# Mutating a nanobody against MJ0553

The target is the acylphosphatase-like domain of MJ0553 from Methanocaldococcus jannaschii. Its site combines several strands with loops toward the end of the chain.

Target sequence: TYELIIYGRVQHVGFRDRIEHIGRGLGISGVVYNHKDGTVRILANFDDEEIKELFKKSIKALEKKDKLIKIEKIEEKELNAYIEFPEGISRLSSDDILE

Starting nanobody: EVQLVESGGGLVQPGGSLRLSCAASGRTSSIKMMAWYRQAPGKGRELVAGITNNGIKIYADSVKGRFTISRDNAKNTLYLQMNSLRPEDTAVYYCVASLRNNILGLINLNAPDGYWGQGTLVTVSS

Structure prediction before any mutation:
């Protein structure tokens, strides 16, 4: 399971909805949410490395499609735990976000 | 306040199975997530598995594929099905309930702030 951390102007600009759409199209299970530090976070499982890289590339391409979205960087971290998500990639509300 | 009572521990041979139960009472509608932690003799507490109200399940890598966490909301009961048990699974297993989501805390294997049961001993030995 991976954590992606997306820096930039990514909150309150429709970004999570677009990520959800991309992830569902690629068959990715996970969650996407706004973090209190201004980043957008994604916790997700990927079938293979190719799907993970395509997902990141598709997200980065959103900057070219929408002037309100600016992506400064995308960090990734492999987690030392396994997460089972009940459905495909979906949004968490900000009330579900913890430190 | 929430009270948690664990049961189902015992002695089992390697390769065997046990099912732990944790009955929650009190303000159970306020519980946002529940987890199992364990503590082996001479070691610190570690996450075994967690579950959120929206059905996200988190497993430590050491138990992935062998243990299954579940929750029966009608009975306010948390379960841990433990299969293919190994001697290193020997520990006191604690049920934990949190009134706040702590998904990042569970992922980082930190104990959440919350309510803890007294624990139930699992011994895996021939």
């Amino acid at each position: 399971t991976y954590e992606l951390i997306i820096y930039g102007r990514v909150q309150h600009v429709g970004f999570r909805d677009r990520i959800e759409h991309i992830g569902r199209g690629l068959g990715i299970s996970g969650v996407v949410y706004n973090h209190k530090d201004g980043t957008v976070r994604i916790l997700a499982n990927f079938d293979d490395e190719e799907i993970k890289e395509l997902f990141k590339k598709s997200i980065k391409a959103l900057e070219k499609k929408d002037k309100l979205i600016k992506i400064e960087k995308i960090e990734e971290k492999e987690l030392n735990a396994y997460i089972e998500f009940p459905e495909g990639i979906s949004r968490l509300s900000s009330d579900d976000i913890l430190e | 306040e929430v009270q948690l009572v664990e049961s189902g521990g015992g002695l089992v041979q390697p390769g065997g199975s046990l099912r732990l139960s944790c009955a929650a009472s009190g303000r159970t509608s306020s519980i946002k997530m529940m987890a199992w932690y364990r503590q082996a003799p001479g070691k610190g507490r570690e996450l075994v598995a967690g579950i959120t109200n929206n059905g996200i399940k988190i497993y430590a890598d050491s138990v992935k594929g062998r243990f299954t966490i579940s929750r029966d909301n009608a009975k306010n009961t948390l379960y841990l099905q433990m299969n293919s048990l190994r001697p290193e699974d020997t520990a006191v297993y604690y049920c934990v309930a949190s009134l706040r989501n702590n998904i990042l805390g569970l992922i980082n294997l930190n104990a959440p702030d919350g309510y803890w049961g007294q624990g139930t001993l699992v011994t895996v030995s021939s």

The nanobody's CDR2 loop pairs with the backbone of target Tyr82 and Glu84, while CDR3 reaches target Leu43, Asp96 and Leu98. Numbering is sequential along each chain, and mutated residues always belong to the binder. All structures and outcomes here are computed predictions, not laboratory measurements.

## Leucine in place of Asn54, isoleucine in place of Lys57, methionine in place of Leu104, arginine in place of Pro112

Asn54 grazes the target, Lys57 bonds to its Glu84 backbone, Leu104 touches its Glu99, and Pro112 has no steady partner. How does this candidate fare?

Result: A slight predicted gain, and all four mutations are carried forward. Leu54 reaches target Asp96 and Met104 adds target Leu43. The extra packing may help, though no mutation is isolated.

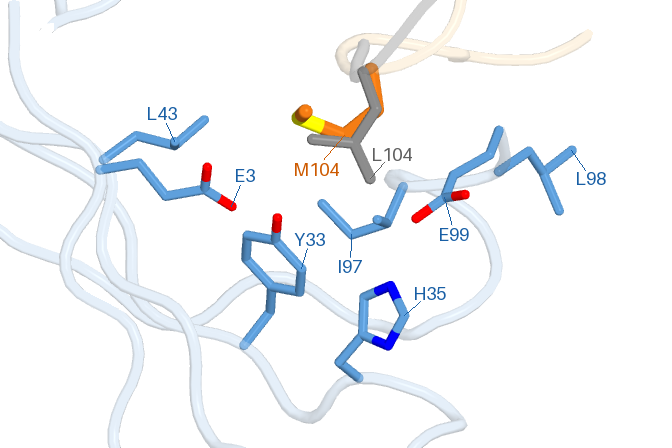
Methionine (orange) in place of Leu104 (gray), near target Leu43 and Glu99 (blue). Each close-up shows one of several predicted models, with close polar atoms joined by dashes; the text follows the consensus of the predictions, so the two can differ.

## Lysine in place of Leu54, valine in place of Ile58, glutamate in place of Arg100, serine in place of Asn101

Leu54 and Asn101 contact target Asp96, Ile58 target Ile83, and Arg100 target Leu98. What follows from changing them?

Result: The modelled interface deteriorates. Lys54 forms a salt bridge with target Asp96, but Ser101 lacks asparagine's hydrogen bond, and Glu100 may suit this acidic loop poorly.

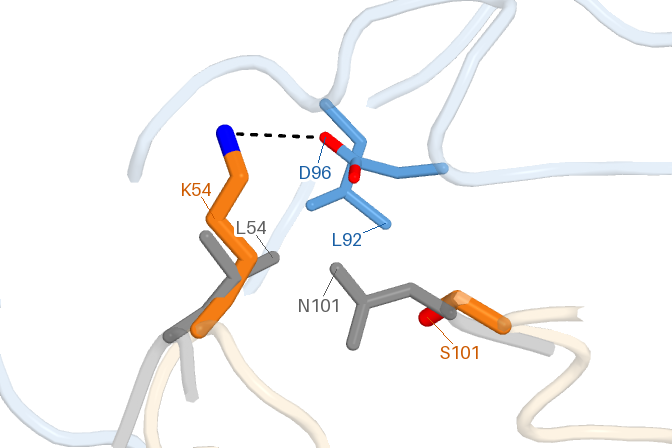
Serine in place of Asn101 and lysine in place of Leu54, near target Asp96.

## Tyrosine in place of Leu54, methionine in place of Gly55, asparagine in place of Ile57, lysine in place of Asn110

Leu54 meets target Asp96 and Ile57 pairs with target Glu84, while Gly55 and Asn110 make little contact. What happens?

Result: These mutations are expected to hurt. Tyr54 and Asn57 add hydrogen bonds to those partners, but binder Asp61 loses target Asn80 and Ala81, which may cost more.

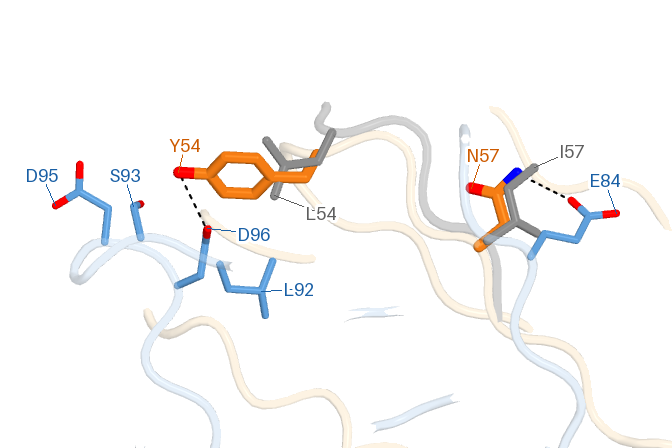
Asparagine in place of Ile57 and tyrosine in place of Leu54, near target Glu84 and Asp96.

## Valine in place of Arg100, leucine in place of Asn101

Arg100 rests on target Leu98, and Asn101 hydrogen-bonds to target Asp96. How do hydrophobic replacements compare?

Result: They are predicted to strengthen binding and are kept. Val100 has no steady contact here, but Leu101 meets target Ile97, and binder Ile103 and Met104 gain target Leu43 and Leu79, respectively. Nonpolar packing plausibly outweighs the lost bond.

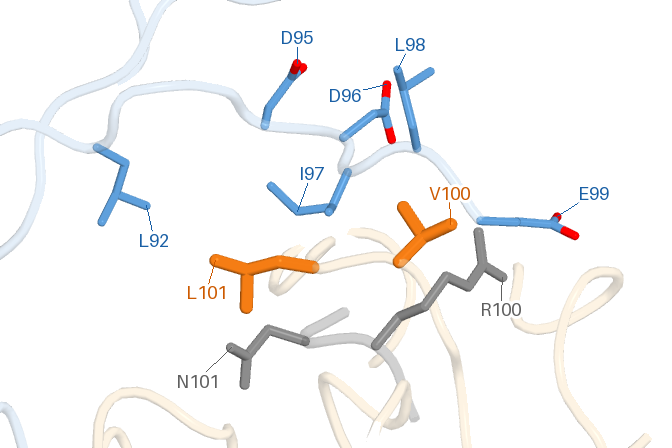
Leucine in place of Asn101 and valine in place of Arg100, near target Ile97 and Leu98.

## Phenylalanine in place of Ser29, lysine in place of Leu54

Ser29 has no steady partner, and Leu54 now only brushes target Pro86 and Leu92. Does replacing them matter?

Result: Predicted binding is about the same, so neither is kept. Both new side chains make little or no contact.

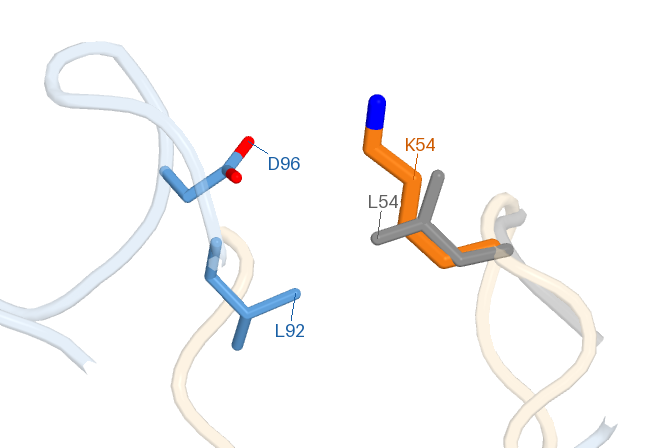
Lysine in place of Leu54, near target Leu92 and Asp96.

## Asparagine in place of Gly55, asparagine in place of Asp113, proline in place of Gly114

Gly55 skims target Glu84 and Pro86, and the others lack steady contacts. What is the effect?

Result: The modelled interface improves slightly, making this the best design so far. The contacts do not explain why.

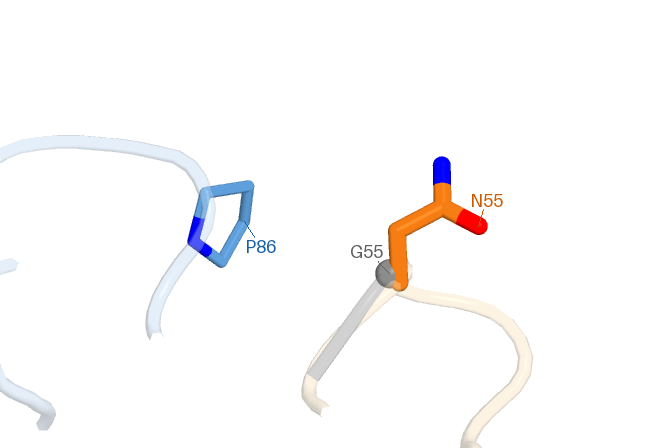
Asparagine in place of Gly55, near target Pro86.

## Tryptophan in place of Ile58, phenylalanine in place of Ile107

Ile58 lies against target Ile83, and Ile107 against target Ala81. How do aromatic rings fare here?

Result: A large predicted loss. Both rings touch more residues, but binder Asp61 loses target Asn80 and Ala81, suggesting that their bulk displaces the neighboring framework.

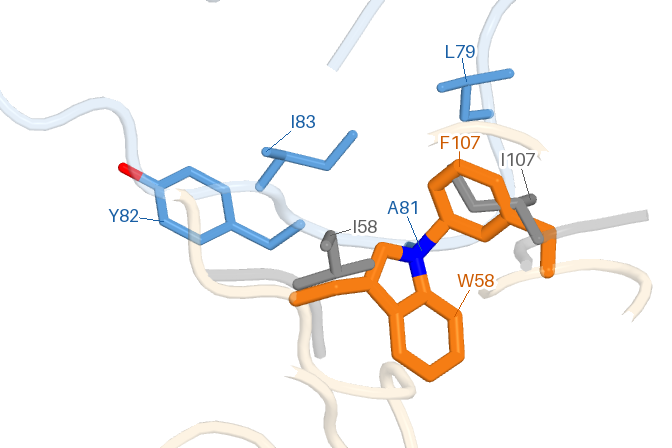
Phenylalanine in place of Ile107 and tryptophan in place of Ile58, near target Ala81 and Ile83.

## Isoleucine in place of Asn55, lysine in place of Ile57, phenylalanine in place of Ile58, glutamine in place of Ile107

Asn55 grazes the target, while Ile57, Ile58 and Ile107 meet its Glu84, Ile83 and Ala81, respectively. What does this combination do?

Result: It is predicted to weaken binding greatly. Gln107 has no steady contact, and binder Asp61 loses its backbone bond to target Asn80. Bulk at 58 or polarity at 107 could be responsible.

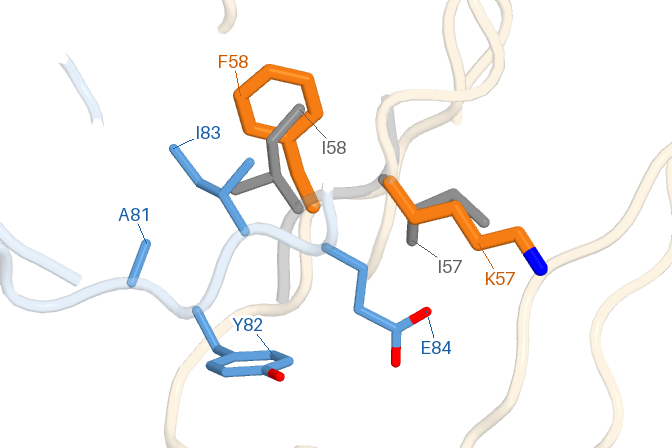
Lysine in place of Ile57 and phenylalanine in place of Ile58, near target Ile83 and Glu84.

## Alanine in place of Leu101, aspartate in place of Asn102

Leu101 covers target Asp96 and Ile97, and Asn102 brushes target Glu99. How does the interface respond?

Result: The modelled interface deteriorates. Asp102 touches target Leu98, but Ala101 scarcely reaches the loop, probably being too short to replace leucine.

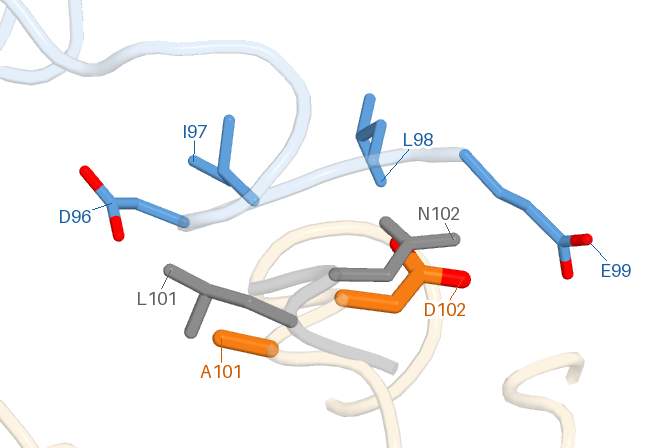
Alanine in place of Leu101 and aspartate in place of Asn102, near target Ile97 and Leu98.

## Leucine in place of Ile57, asparagine in place of Ile58, leucine in place of Ile103

These isoleucines contact target Glu84, Ile83 and Leu43, respectively. What comes of exchanging them?

Result: This is expected to hurt greatly. Leu103 adds target Tyr33 and Ile97, but backbone bonds to target Tyr82 and Asn80 disappear. Polar Asn58 against a hydrophobic partner may unsettle the pairing.

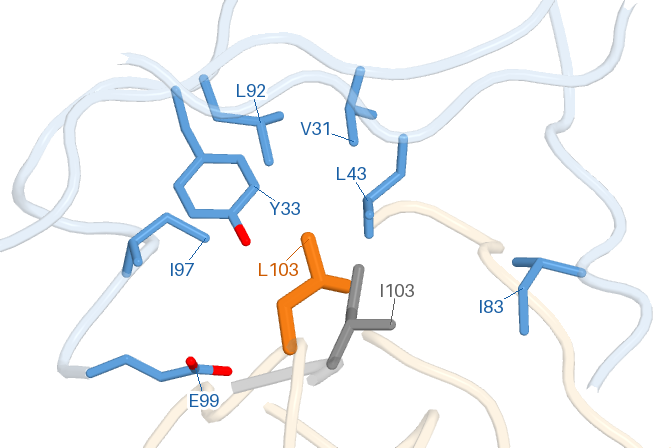
Leucine in place of Ile103, near target Tyr33, Leu43 and Ile97.

## Tyrosine in place of Leu101, histidine in place of Asn102

Leu101 sits on target Asp96 and Ile97, while Asn102 skims target Glu99. What do rings do here?

Result: A predicted loss. Tyr101 keeps leucine's partners, but binder Val100 loses target Leu98, so the larger residues may shift CDR3.

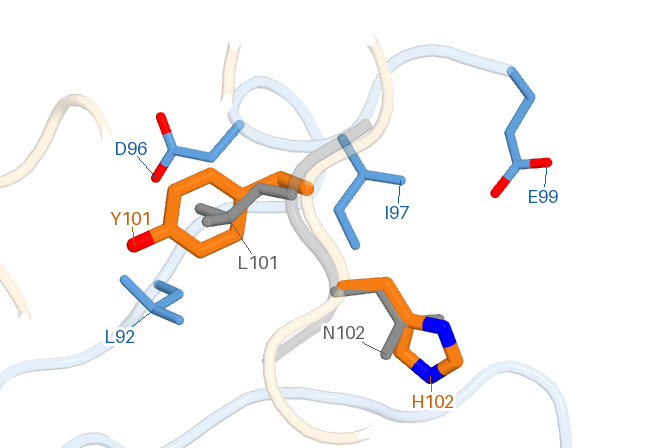
Tyrosine in place of Leu101 and histidine in place of Asn102, near target Asp96 and Ile97.

## Glycine in place of Asn55, serine in place of Val100 and Leu101, leucine in place of Met104

Asn55 is peripheral, Val100 and Leu101 cover target Asp96 through Leu98, and Met104 touches target Glu3, Leu43 and Leu79. How does this candidate compare?

Result: The modelled interface deteriorates sharply. Ser101 hydrogen-bonds to target Asp96, and Leu104 trades target Glu3 for Glu99. The serines give up target Ile97 and Leu98, a likely cost.

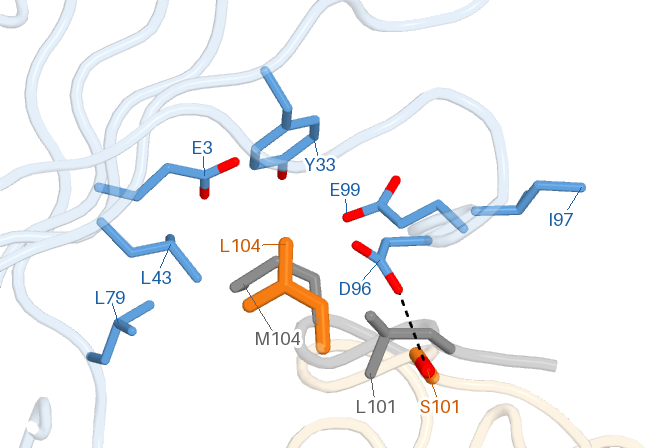
Leucine in place of Met104 and serine in place of Leu101, near target Leu43 and Asp96.

## Leucine in place of Val100, isoleucine in place of Leu101, lysine in place of Ile103, asparagine in place of Arg112

Val100 and Leu101 hold the target's terminal loop, Ile103 touches its Leu43, and Arg112 grazes its Glu99. What changes?

Result: Binding is predicted to weaken greatly. Lys103 forms a salt bridge with target Glu3, but leaves Leu43 and lies near target Arg41 and Lys77. Repulsion and lost packing may both contribute.

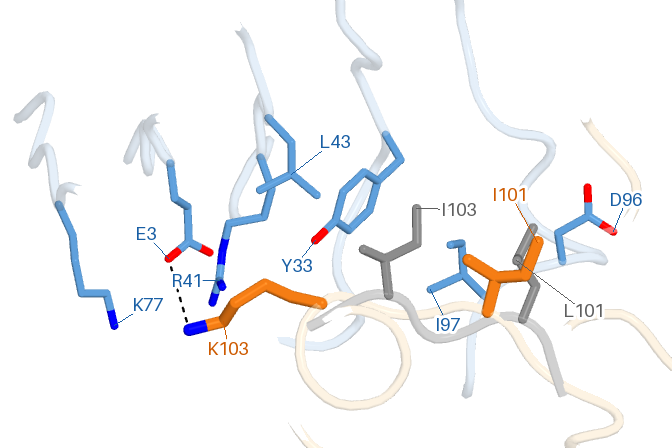
Lysine in place of Ile103 and isoleucine in place of Leu101, near target Glu3, Arg41, Lys77 and Asp96.

## Aspartate in place of Asn102, proline in place of Arg112, alanine in place of Pro114

Asn102 and Arg112 brush target Glu99, and Pro114 has no steady partner. Does the prediction move?

Result: It holds about level, probably because these positions, old or new, hardly engage the target.

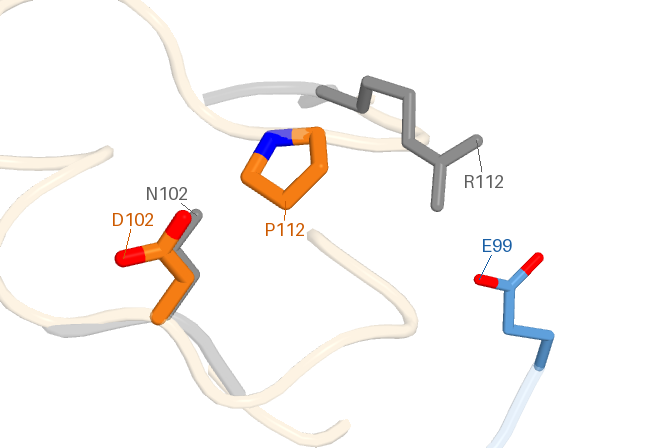
Aspartate in place of Asn102 and proline in place of Arg112, near target Glu99.

## Tyrosine in place of Ser29, glutamate in place of Met33

Neither CDR1 residue steadily touches the target. What do a ring and a charge bring?

Result: Predicted binding barely changes. Neither replacement finds a steady partner.

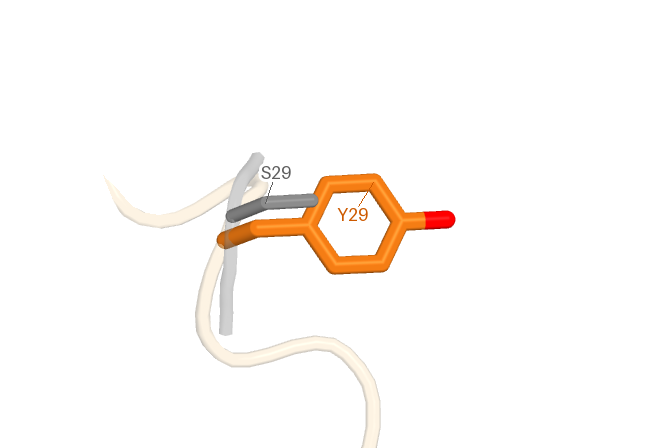
Tyrosine in place of Ser29, with no target residue close enough to draw.

## Tyrosine in place of Ser29, aspartate in place of Asn102, lysine in place of Arg112

Ser29 lacks a partner, and the others skim target Glu99. How does this set fare?

Result: No clear predicted gain or loss. Lys112 approaches the like charge of target Lys36, apparently at little cost.

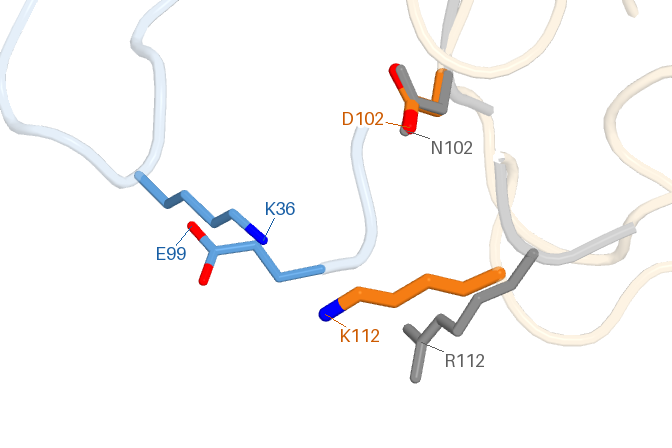
Lysine in place of Arg112 and aspartate in place of Asn102, near target Lys36 and Glu99.

## Aspartate in place of Ile56, phenylalanine in place of Tyr59

Ile56 rests on target Phe85, while Tyr59 pairs with target Tyr82 and touches Glu84. What follows?

Result: A large predicted loss. Phe59 keeps the backbone bond but loses target Glu84, and Asp56 hardly reaches target Phe85. A charge beside that hydrophobic ring is a plausible cause, though neither mutation is tested alone.

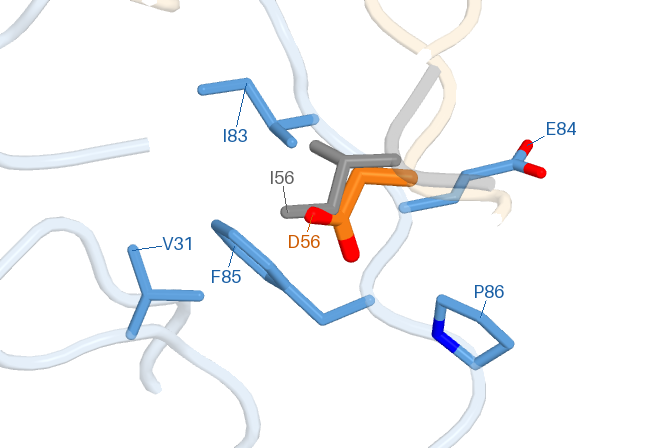
Aspartate in place of Ile56, near target Val31, Ile83 and Phe85.

## Arginine in place of Leu54, histidine in place of Ile57

Leu54 makes only glancing contacts, and Ile57 bonds to the backbone of target Glu84. How do polar replacements compare?

Result: Predicted binding is essentially unchanged. Arg54 hydrogen-bonds to the backbone of target Arg91, perhaps offsetting a lost bond between binder Asp61 and target Asn80. His57 preserves its backbone pairing.

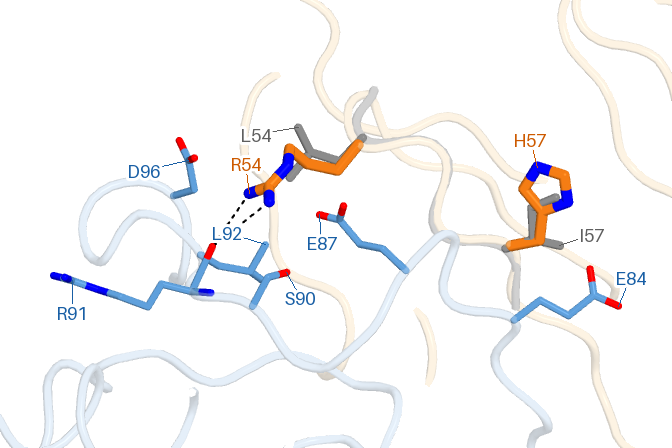
Arginine in place of Leu54 and histidine in place of Ile57, near target Glu84 and Arg91.

## What does this target want from a binder?

The best design overall carries Leu54, Asn55, Ile57, Val100, Leu101, Met104, Arg112, Asn113 and Pro114. It shows a large predicted gain over the start, with moderate confidence in the modelled interface.

Final sequence: EVQLVESGGGLVQPGGSLRLSCAASGRTSSIKMMAWYRQAPGKGRELVAGITNLNIIIYADSVKGRFTISRDNAKNTLYLQMNSLRPEDTAVYYCVASLVLNIMGLINLNARNPYWGQGTLVTVSS

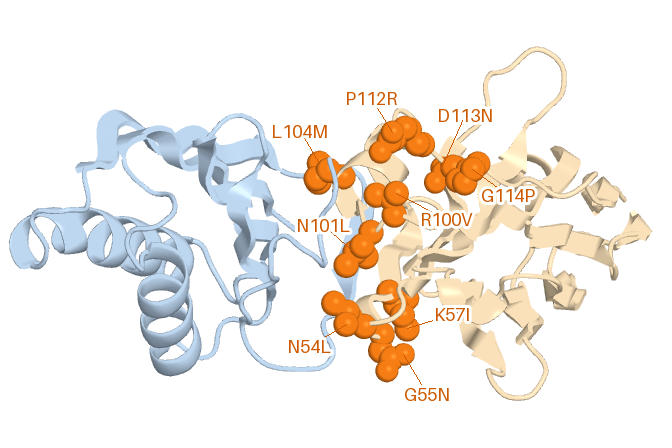
The final complex, with the target pale blue, the binder pale orange and mutated side chains as orange spheres.

The predictions favor backbone pairing of binder residues 57, 59 and 61 with target Glu84, Tyr82 and Asn80. Alongside it, they favor isoleucines at binder positions 56, 58 and 107, against target Phe85, Ile83 and Ala81. In CDR3 they prefer aliphatic or similar side chains: Val100 and Leu101 on target Leu98 and Ile97, and Ile103 and Met104 around target Leu43.

Candidates fare worse in the predictions with rings or polar residues at binder positions 58 and 107, charges at 56 or 103, or small or aromatic residues at 101, although all these mutations come in combinations. Binder positions 29, 33, 54 and 112 appear more tolerant. An added hydrogen bond or salt bridge is not expected to make up for disrupted hydrophobic packing.